An exposed tryptophan among arginines is an awkward thing to bind. The ring invites a greasy partner, the arginines invite acids, and small polar side chains nearby need hydrogen bonds if they are to give up their water. This was the problem posed by a largely helical face of an anti-sigma factor antagonist from Micromonospora, and the binder was a 120-residue nanobody. All structures and outcomes described here were computed predictions, not experimental measurements.

Target sequence: MSVVGARFVVMGQREDRFHVEISVDDHVVDVRATGEVDIATVAAFRSALWSAPARPVLRLDLSGVRVLSAAGVRALVAAHLRIRARGGELVLLRPDPVVVRVLRATGLHRVIPIVDPCADRELVAC

Starting nanobody: QVQLQESGGGLVQAGGSLRLSCAASGSISNIVATDWDRQAPGKQRELVATISHLGITDYADSVKGRFTISRDNAKNTVYLQMNSLKPEDTAVYYCNAEKLIGDDGDETYWGQGTQVTVSS

Structure prediction before any mutation:
């Protein structure tokens, strides 16, 4: 039976520091990361991204990510390349301003689309 | 290094069933996904089914509802249950496993394949 419409929760090492939710649809995989992505948690982060089935779009919601270390940046690059090789596209959603600065400093903002659907709304709960 | 051993292939009549096994041995930590691919003569290899270490499964449209992928962690073995087989399912079936290496690398390991032949 297909996993379409299913939701999965992945707990990282040190449960309070990192976790991921995955939701699979016919055309999109939604991955929501929460917590810190650093050397201690990057394995869980990568494992979650690599567990997503191939879809035209993988949307990675970074709104709950407080820290994105150099290891996390390397993981994003690797995920981007792998997803593209499989015919898909990685899209980053709602990174916190601290994370945006990291993405800009590394140049990833020029390579991986960043979308903030709430940025154009003044009074909408997101 | 990961070694994958497929078994369970053979000749079967249309409408029949087979169960393929892919047993993994060696350095099997950090395997994040195991796939079954197939390749018919003169065609490109195609993904048939995948199962992640988290239990997330996915299937090619041509096999949905007929094939089921599953995993037995105690035996480090992934299975492909193939029901309602059609002549179009005739192919060499390969298992492959993807293993994460370090912070940003991965490697893919392949079995040697097992032949499935579905006669009319």
């Amino acid at each position: 039976m297909s996993v379409v419409g299913a939701r999965f929760v992945v707990m990282g090492q040190r449960e309070d520091r990192f976790h991921v939710e995955i939701s699979v649809d016919d055309h999109v995989v939604d991955v929501r990361a929460t917590g810190e992505v650093d050397i201690a948690t990057v394995a869980a982060f990568r494992s979650a991204l690599w567990s997503a089935p191939a879809r035209p779009v993988l949307r990675l919601d970074l709104s709950g990510v407080r820290v994105l270390s150099a290891a996390g940046v390397r993981a994003l690059v690797a995920a981007h390349l792998r997803i593209r090789a499989r015919g898909g596209e990685l899209v980053l959603l709602r990174p916190d301003p601290v994370v945006v600065r990291v993405l800009r400093a590394t140049g990833l903002h020029r390579v991986i689309p960043i979308v903030d659907p709430c940025a154009d709304r003044e009074l909408v709960a997101c | 290094q990961v070694q994958l051993q497929e078994s369970g292939g053979g000749l079967v009549q249309a409408g029949g069933s087979l169960r393929l096994s892919c047993a993994a041995s060696g350095s099997i930590s950090n395997i994040v996904a195991t796939d079954w691919d197939r390749q018919a003569p003169g065609k490109q290899r195609e993904l048939v089914a995948t199962i992640s270490h988290l239990g997330i499964t996915d299937y090619a449209d041509s096999v949905k509802g007929r094939f089921t992928i599953s995993r037995d962690n105690a035996k480090n073995t992934v299975y492909l249950q193939m029901n309602s087989l059609k002549p179009e399912d005739t192919a060499v079936y390969y298992c492959n496993a993807e293993k994460l290496i370090g912070d940003d690398g991965d490697e893919t390991y392949w079995g040697q394949g097992t032949q499935v032949t579905v006669s009319s």

Residues are numbered sequentially along each chain, not by an antibody scheme. In the starting model, the nanobody's CDR2 lay against target S47, S51 and P53, while CDR3 reached target R46, W50, R74 and R82. V32 in CDR1 rested on target S47 and W50. A script chose the mutations, and each candidate was made from the best design so far, called the parent. Mutations always refer to the nanobody.

## Candidate 1: D106E

D106E left predicted affinity about level with the parent and was not kept. In CDR3, D106 hydrogen-bonded to target W50. Glutamate, longer by a methylene, preserved that bond and added some packing against the ring. Either acid could apparently serve the tryptophan, and the extra contact brought no clear benefit.

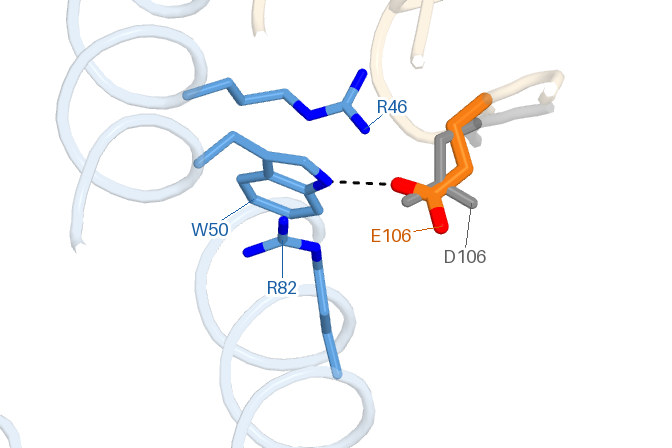
D106E near target R46, W50 and R82, with the old side chain in gray, the new one in orange and target residues in blue. Here and below, any dashes link polar atoms that lie close in one sampled model; some don't hold up in repeat predictions, and the text doesn't count them.

## Candidate 2: T57Y

Built from the same parent, T57Y was predicted to be a far weaker binder. T57 in CDR2 only grazed target V3, and with tyrosine there the nanobody could not be placed reliably on the target. A large ring may not have fitted, or the loop may have needed threonine for its shape. So slight an original contact did not explain the loss.

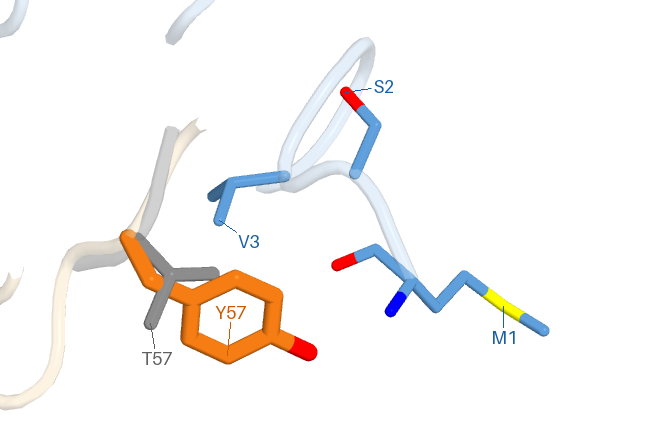
T57Y laid onto the parent's pose, beside target M1, S2 and V3.

## Candidate 3: D103V

Relative to the parent, D103V made the predicted interaction stronger, and it was carried forward. D103 in CDR3 had formed a salt bridge with target R74 and a backbone hydrogen bond to target R46. Valine kept the backbone bond and traded the salt bridge for packing against target V42 and R74. Over in CDR2, S52 gained a hydrogen bond to target S51.

Arginine carries its charge at the end of a hydrocarbon stem, so it can form part of a nonpolar patch. Covering that patch was probably worth more here than pairing charges.

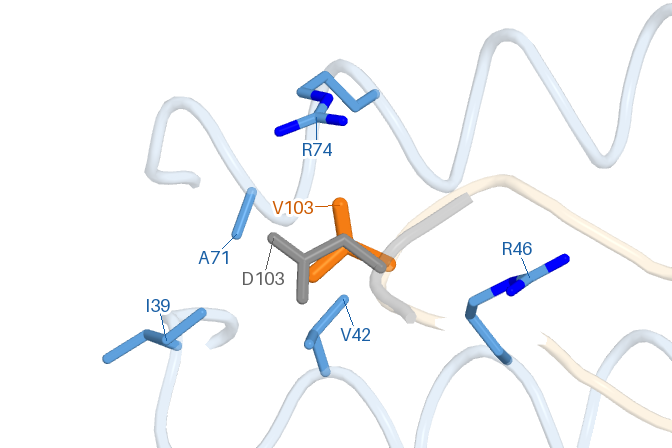
D103V among target I39, V42, R46, A71 and R74.

## Candidate 4: S52A

The S52A candidate was modelled as a far worse binder than its new parent. S52 had nestled against target S51 and hydrogen-bonded to it. With alanine, the nanobody adopted a different pose, in which A52 touched target G107. Since the mutation removed only a hydroxyl, that group seems to have helped hold CDR2 in register.

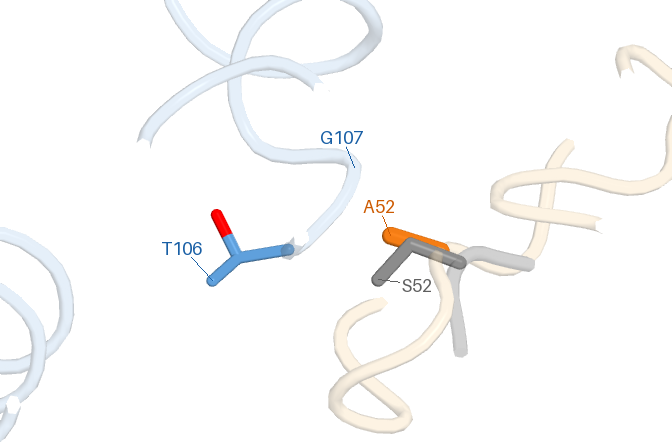
S52A near target T106 and G107, with the parent laid onto the new pose.

## Candidate 5: L54R

L54R brought a large loss of predicted affinity. The CDR2 leucine had lain against target V10 and S51, whereas the arginine variant had no dependable pose. A long, charged side chain was plausibly a poor replacement at this partly nonpolar spot, especially on a face already rich in arginine.

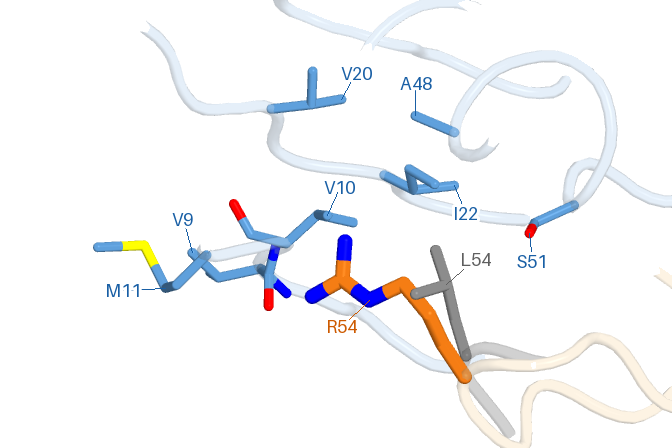
L54R laid onto the parent's pose, with nearby target residues including V10, I22, A48 and S51.

## Candidate 6: L54N+D106G

L54N+D106G, made from the same parent, came out as much the weaker binder in prediction. The mutations removed both the leucine that met target V10 and S51 and the acid that bonded to target W50, and no trustworthy complex emerged. Either could have been responsible. The result agreed with a need for nonpolar character at position 54, but did not isolate it.

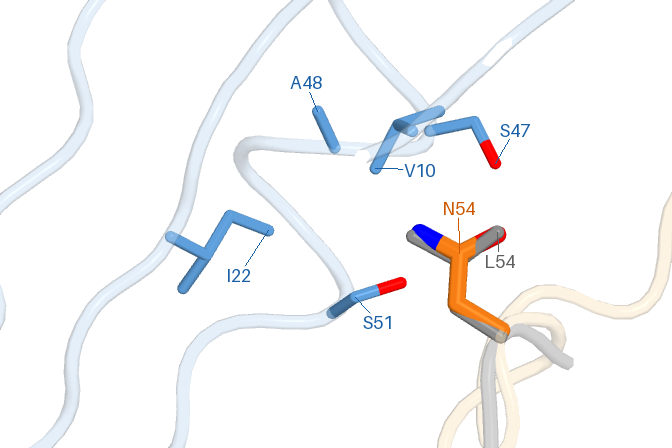
L54N laid onto the parent's pose, near target V10, I22, S47, A48 and S51.

## Candidate 7: V103G

Compared with the parent, V103G made the computed interaction far weaker. Glycine retained the backbone hydrogen bond to target R46 but had no side chain to lay against target V42 and R74. The bonds from nanobody S52 to target S51 and from the nanobody's G102 backbone to target R46 also disappeared.

This suggested that valine had done more than remove an aspartate. Its bulk probably mattered, and consecutive glycines may also have left the loop too flexible.

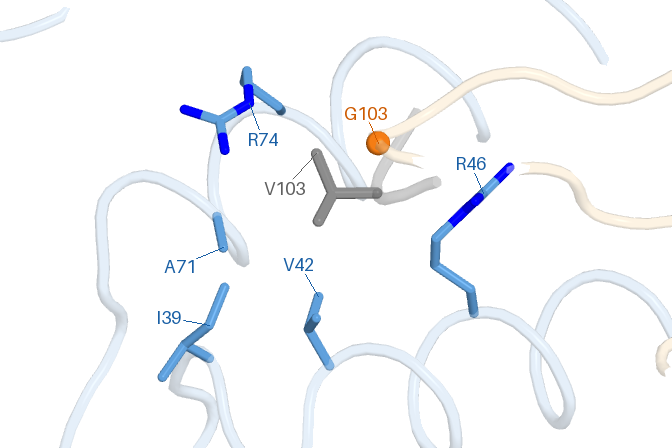
V103G beside target I39, V42, R46, A71 and R74.

## Candidate 8: H53D

H53D was predicted to be a better binder than the parent and took its place. In CDR2, histidine had leaned on target S47 and hydrogen-bonded to it. Aspartate gave up that packing but bonded to both target S47 and S51. A compact carboxylate is a good acceptor for serine hydroxyls a helical turn apart, and its charge may also have suited this positive face.

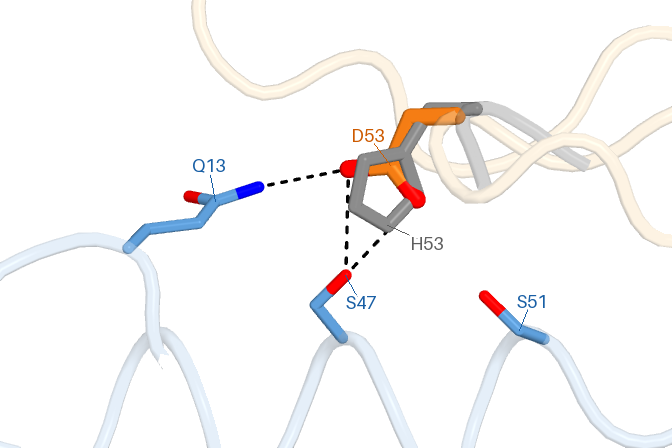
H53D with target Q13, S47 and S51.

## Candidate 9: D58L

D58L led to a steep drop in predicted affinity. D58 in CDR2 had rested on target P53 and formed a salt bridge with target R55. The leucine variant docked differently, with L58 against target V111. Swapping an acid for a hydrophobic residue had helped at position 103, but here the charge pair appeared to help fix the pose.

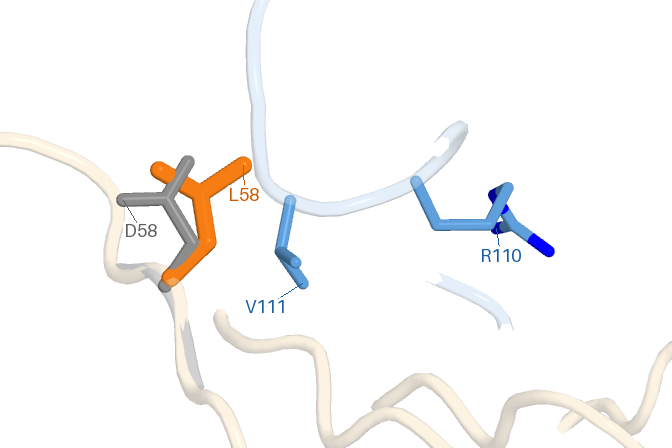
D58L near target R110 and V111, with the parent laid onto the new pose.

## Candidate 10: G55N

Made from the parent, G55N was expected to bind neither more nor less strongly, and it was not retained. Although position 55 belonged to CDR2, neither glycine nor asparagine made lasting contact with the target. That probably explained why it tolerated a change when nearby positions had been so sensitive.

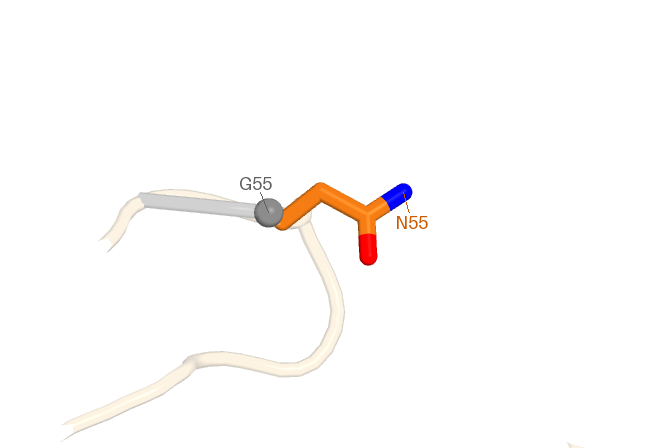
G55N, with no target residue close enough to be drawn.

## Candidate 11: D106E

Relative to a parent now carrying D103V+H53D, D106E left the predicted interaction about as strong as before, and the parent stayed. Glutamate again preserved the hydrogen bond to target W50. Elsewhere, nanobody D53 lost its bond to target S51, and nanobody I56 lost contact with target P53. Those losses had no evident cost, a reason for caution in crediting the earlier H53D gain to the S51 bond alone.

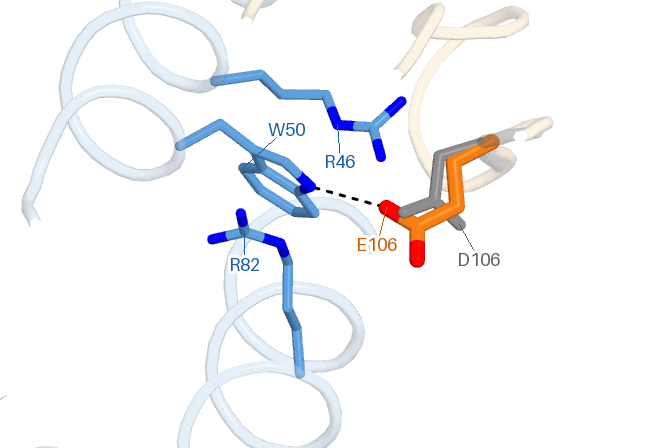
D106E beside target R46, W50 and R82.

## Candidate 12: A33T+D106E

The A33T+D106E candidate was modelled as a better binder than the parent, and both mutations were carried forward. A33 in CDR1 had made no consistent contact, while threonine just brushed target W50 and R82. E106 maintained the hydrogen bond to target W50, although nanobody E98 lost its own bond to that residue.

Because D106E alone had been neutral in the same parent, the gain pointed to A33T, by itself or together with glutamate. Threonine may have filled a little space or steadied the loops, but such faint contacts did not settle the cause.

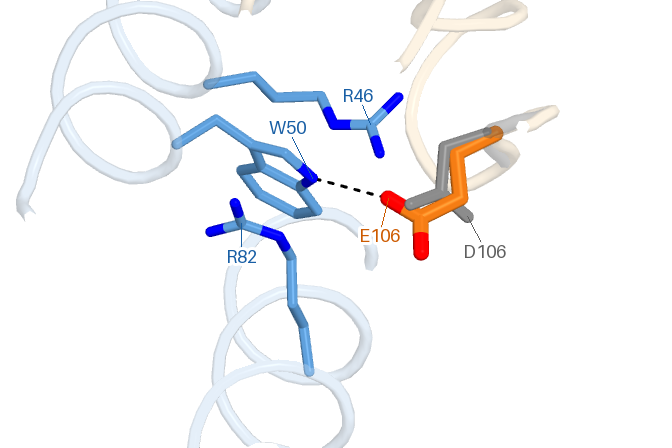
The D106E mutation of this pair, with target R46, W50 and R82.

## Candidate 13: D58P+G102P

D58P+G102P produced a large loss in predicted affinity. In the parent, D58 met target P53 and R55, and the backbone of G102 in CDR3 bonded to target R46. The double mutant had no reliable binding arrangement. Proline restricts backbone geometry and lacks an amide hydrogen, so either loop might have been distorted. Losing the acid at position 58 was another plausible cause, and these effects could not be separated.

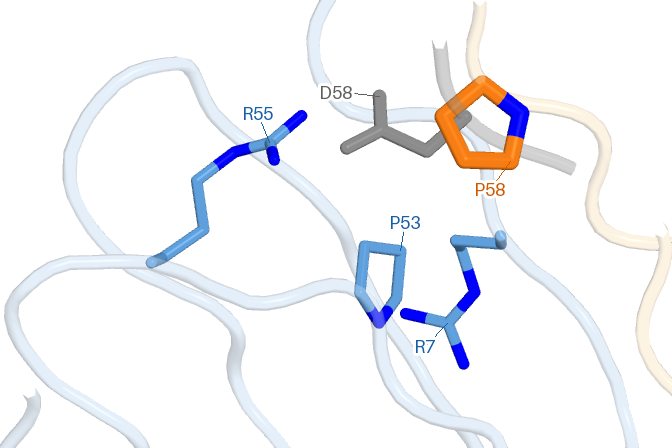
D58P near target R7, P53 and R55.

## Candidate 14: L100R

L100R, built on the same parent, was by far the weaker binder in the prediction. L100 in CDR3 had packed against target R46 and W50, whereas arginine touched target A43 instead. Further along the loop, G102 lost its backbone bond to target R46, and V103 came away from target A71 and R74. Placing a positive charge beside target R46 likely spoiled a hydrophobic contact that also supported the neighbouring residues.

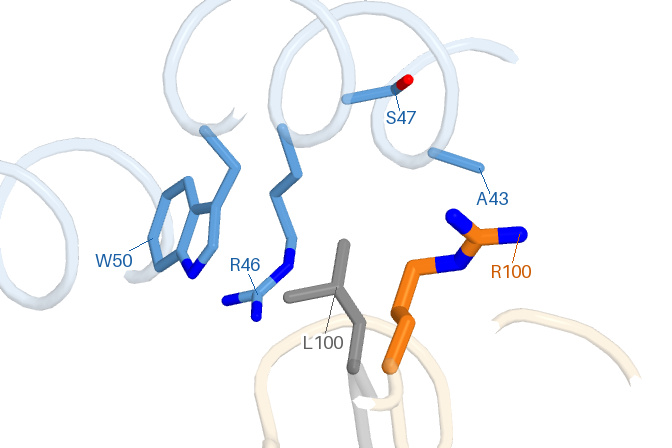
L100R among target A43, R46, S47 and W50.

## Candidate 15: D53V

Against the parent, D53V made the modelled interaction much weaker. Aspartate had hydrogen-bonded to target S47, while valine only skimmed target S47 and S51. Both histidine and aspartate could bond to a serine hydroxyl, and valine's side chain could not, so this position appeared to need a polar partner.

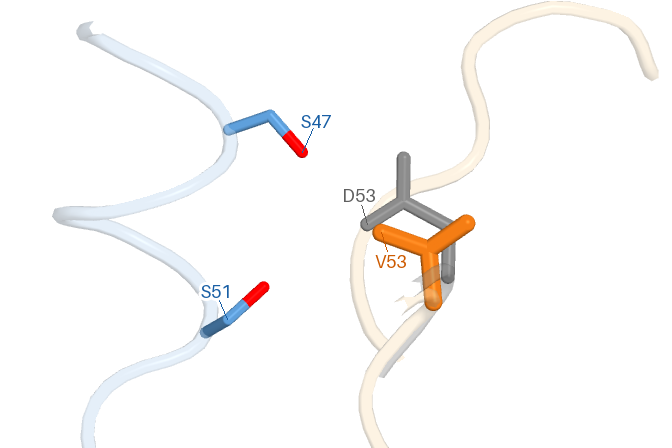
D53V facing target S47 and S51.

## Candidate 16: S52R+I56F

S52R+I56F was predicted to be a far worse binder than the parent. R52 replaced serine's hydrogen bond to target S51 with bonds to the backbone of target W50 and A52. It packed along target S51, A52 and P53, but also came close to the like charge of target R82. Where I56 had touched target I22 and P53, F56 reached target V3, F8, V24 and P53.

Elsewhere, nanobody L100 gained contact with target S47, and nanobody V103 exchanged target A71 for I39. In CDR2, D53 lost its bond to target S47 and D58 left target P53. Repulsion and crowding may have outweighed the new contacts, though neither mutation was tested alone.

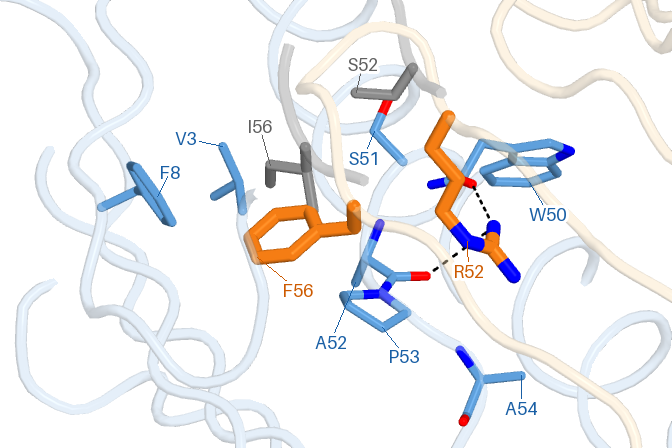
S52R+I56F with target residues including V3, F8, W50, S51, A52 and P53.

## The resulting design

The best design overall carried A33T+H53D+D103V+D106E. It was predicted to bind far better than the starting nanobody, and its interface was modelled with confidence.

Final nanobody: QVQLQESGGGLVQAGGSLRLSCAASGSISNIVTTDWDRQAPGKQRELVATISDLGITDYADSVKGRFTISRDNAKNTVYLQMNSLKPEDTAVYYCNAEKLIGVDGEETYWGQGTQVTVSS

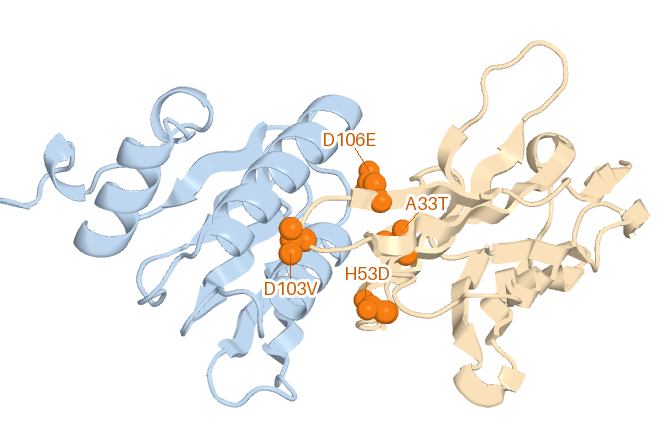
The whole final complex, with the target in pale blue, the nanobody in pale orange and side chains that differ from the start as orange spheres.

## What the target wanted

In CDR3, the predictions favored nonpolar side chains set among acids. L100 covered target R46 and W50, and V103 covered target V42, A71 and R74, while the backbones of G102 and G105 bonded to target R46. Around them, E98 paired with target R82 and R86, D104 paired with target R74, and either acid at position 106 could bond to target W50. In CDR1, V32 lay on target S47 and W50, and threonine was favored at position 33, at least alongside E106.

In CDR2, the predictions favored a small hydroxyl at position 52 and an aspartate at 53, facing the target's serines. Leucine at 54 and isoleucine at 56 supplied packing, and an acid at 58 met target R55.

The models argued against putting arginine in place of the interface leucines, stripping the side chain from position 103, removing the polar groups at 52, 53 or 58, and placing a bulky ring at 57. On this arginine-rich face, they preferred acids at several positions, but chose valine where an arginine sat beside a nonpolar patch.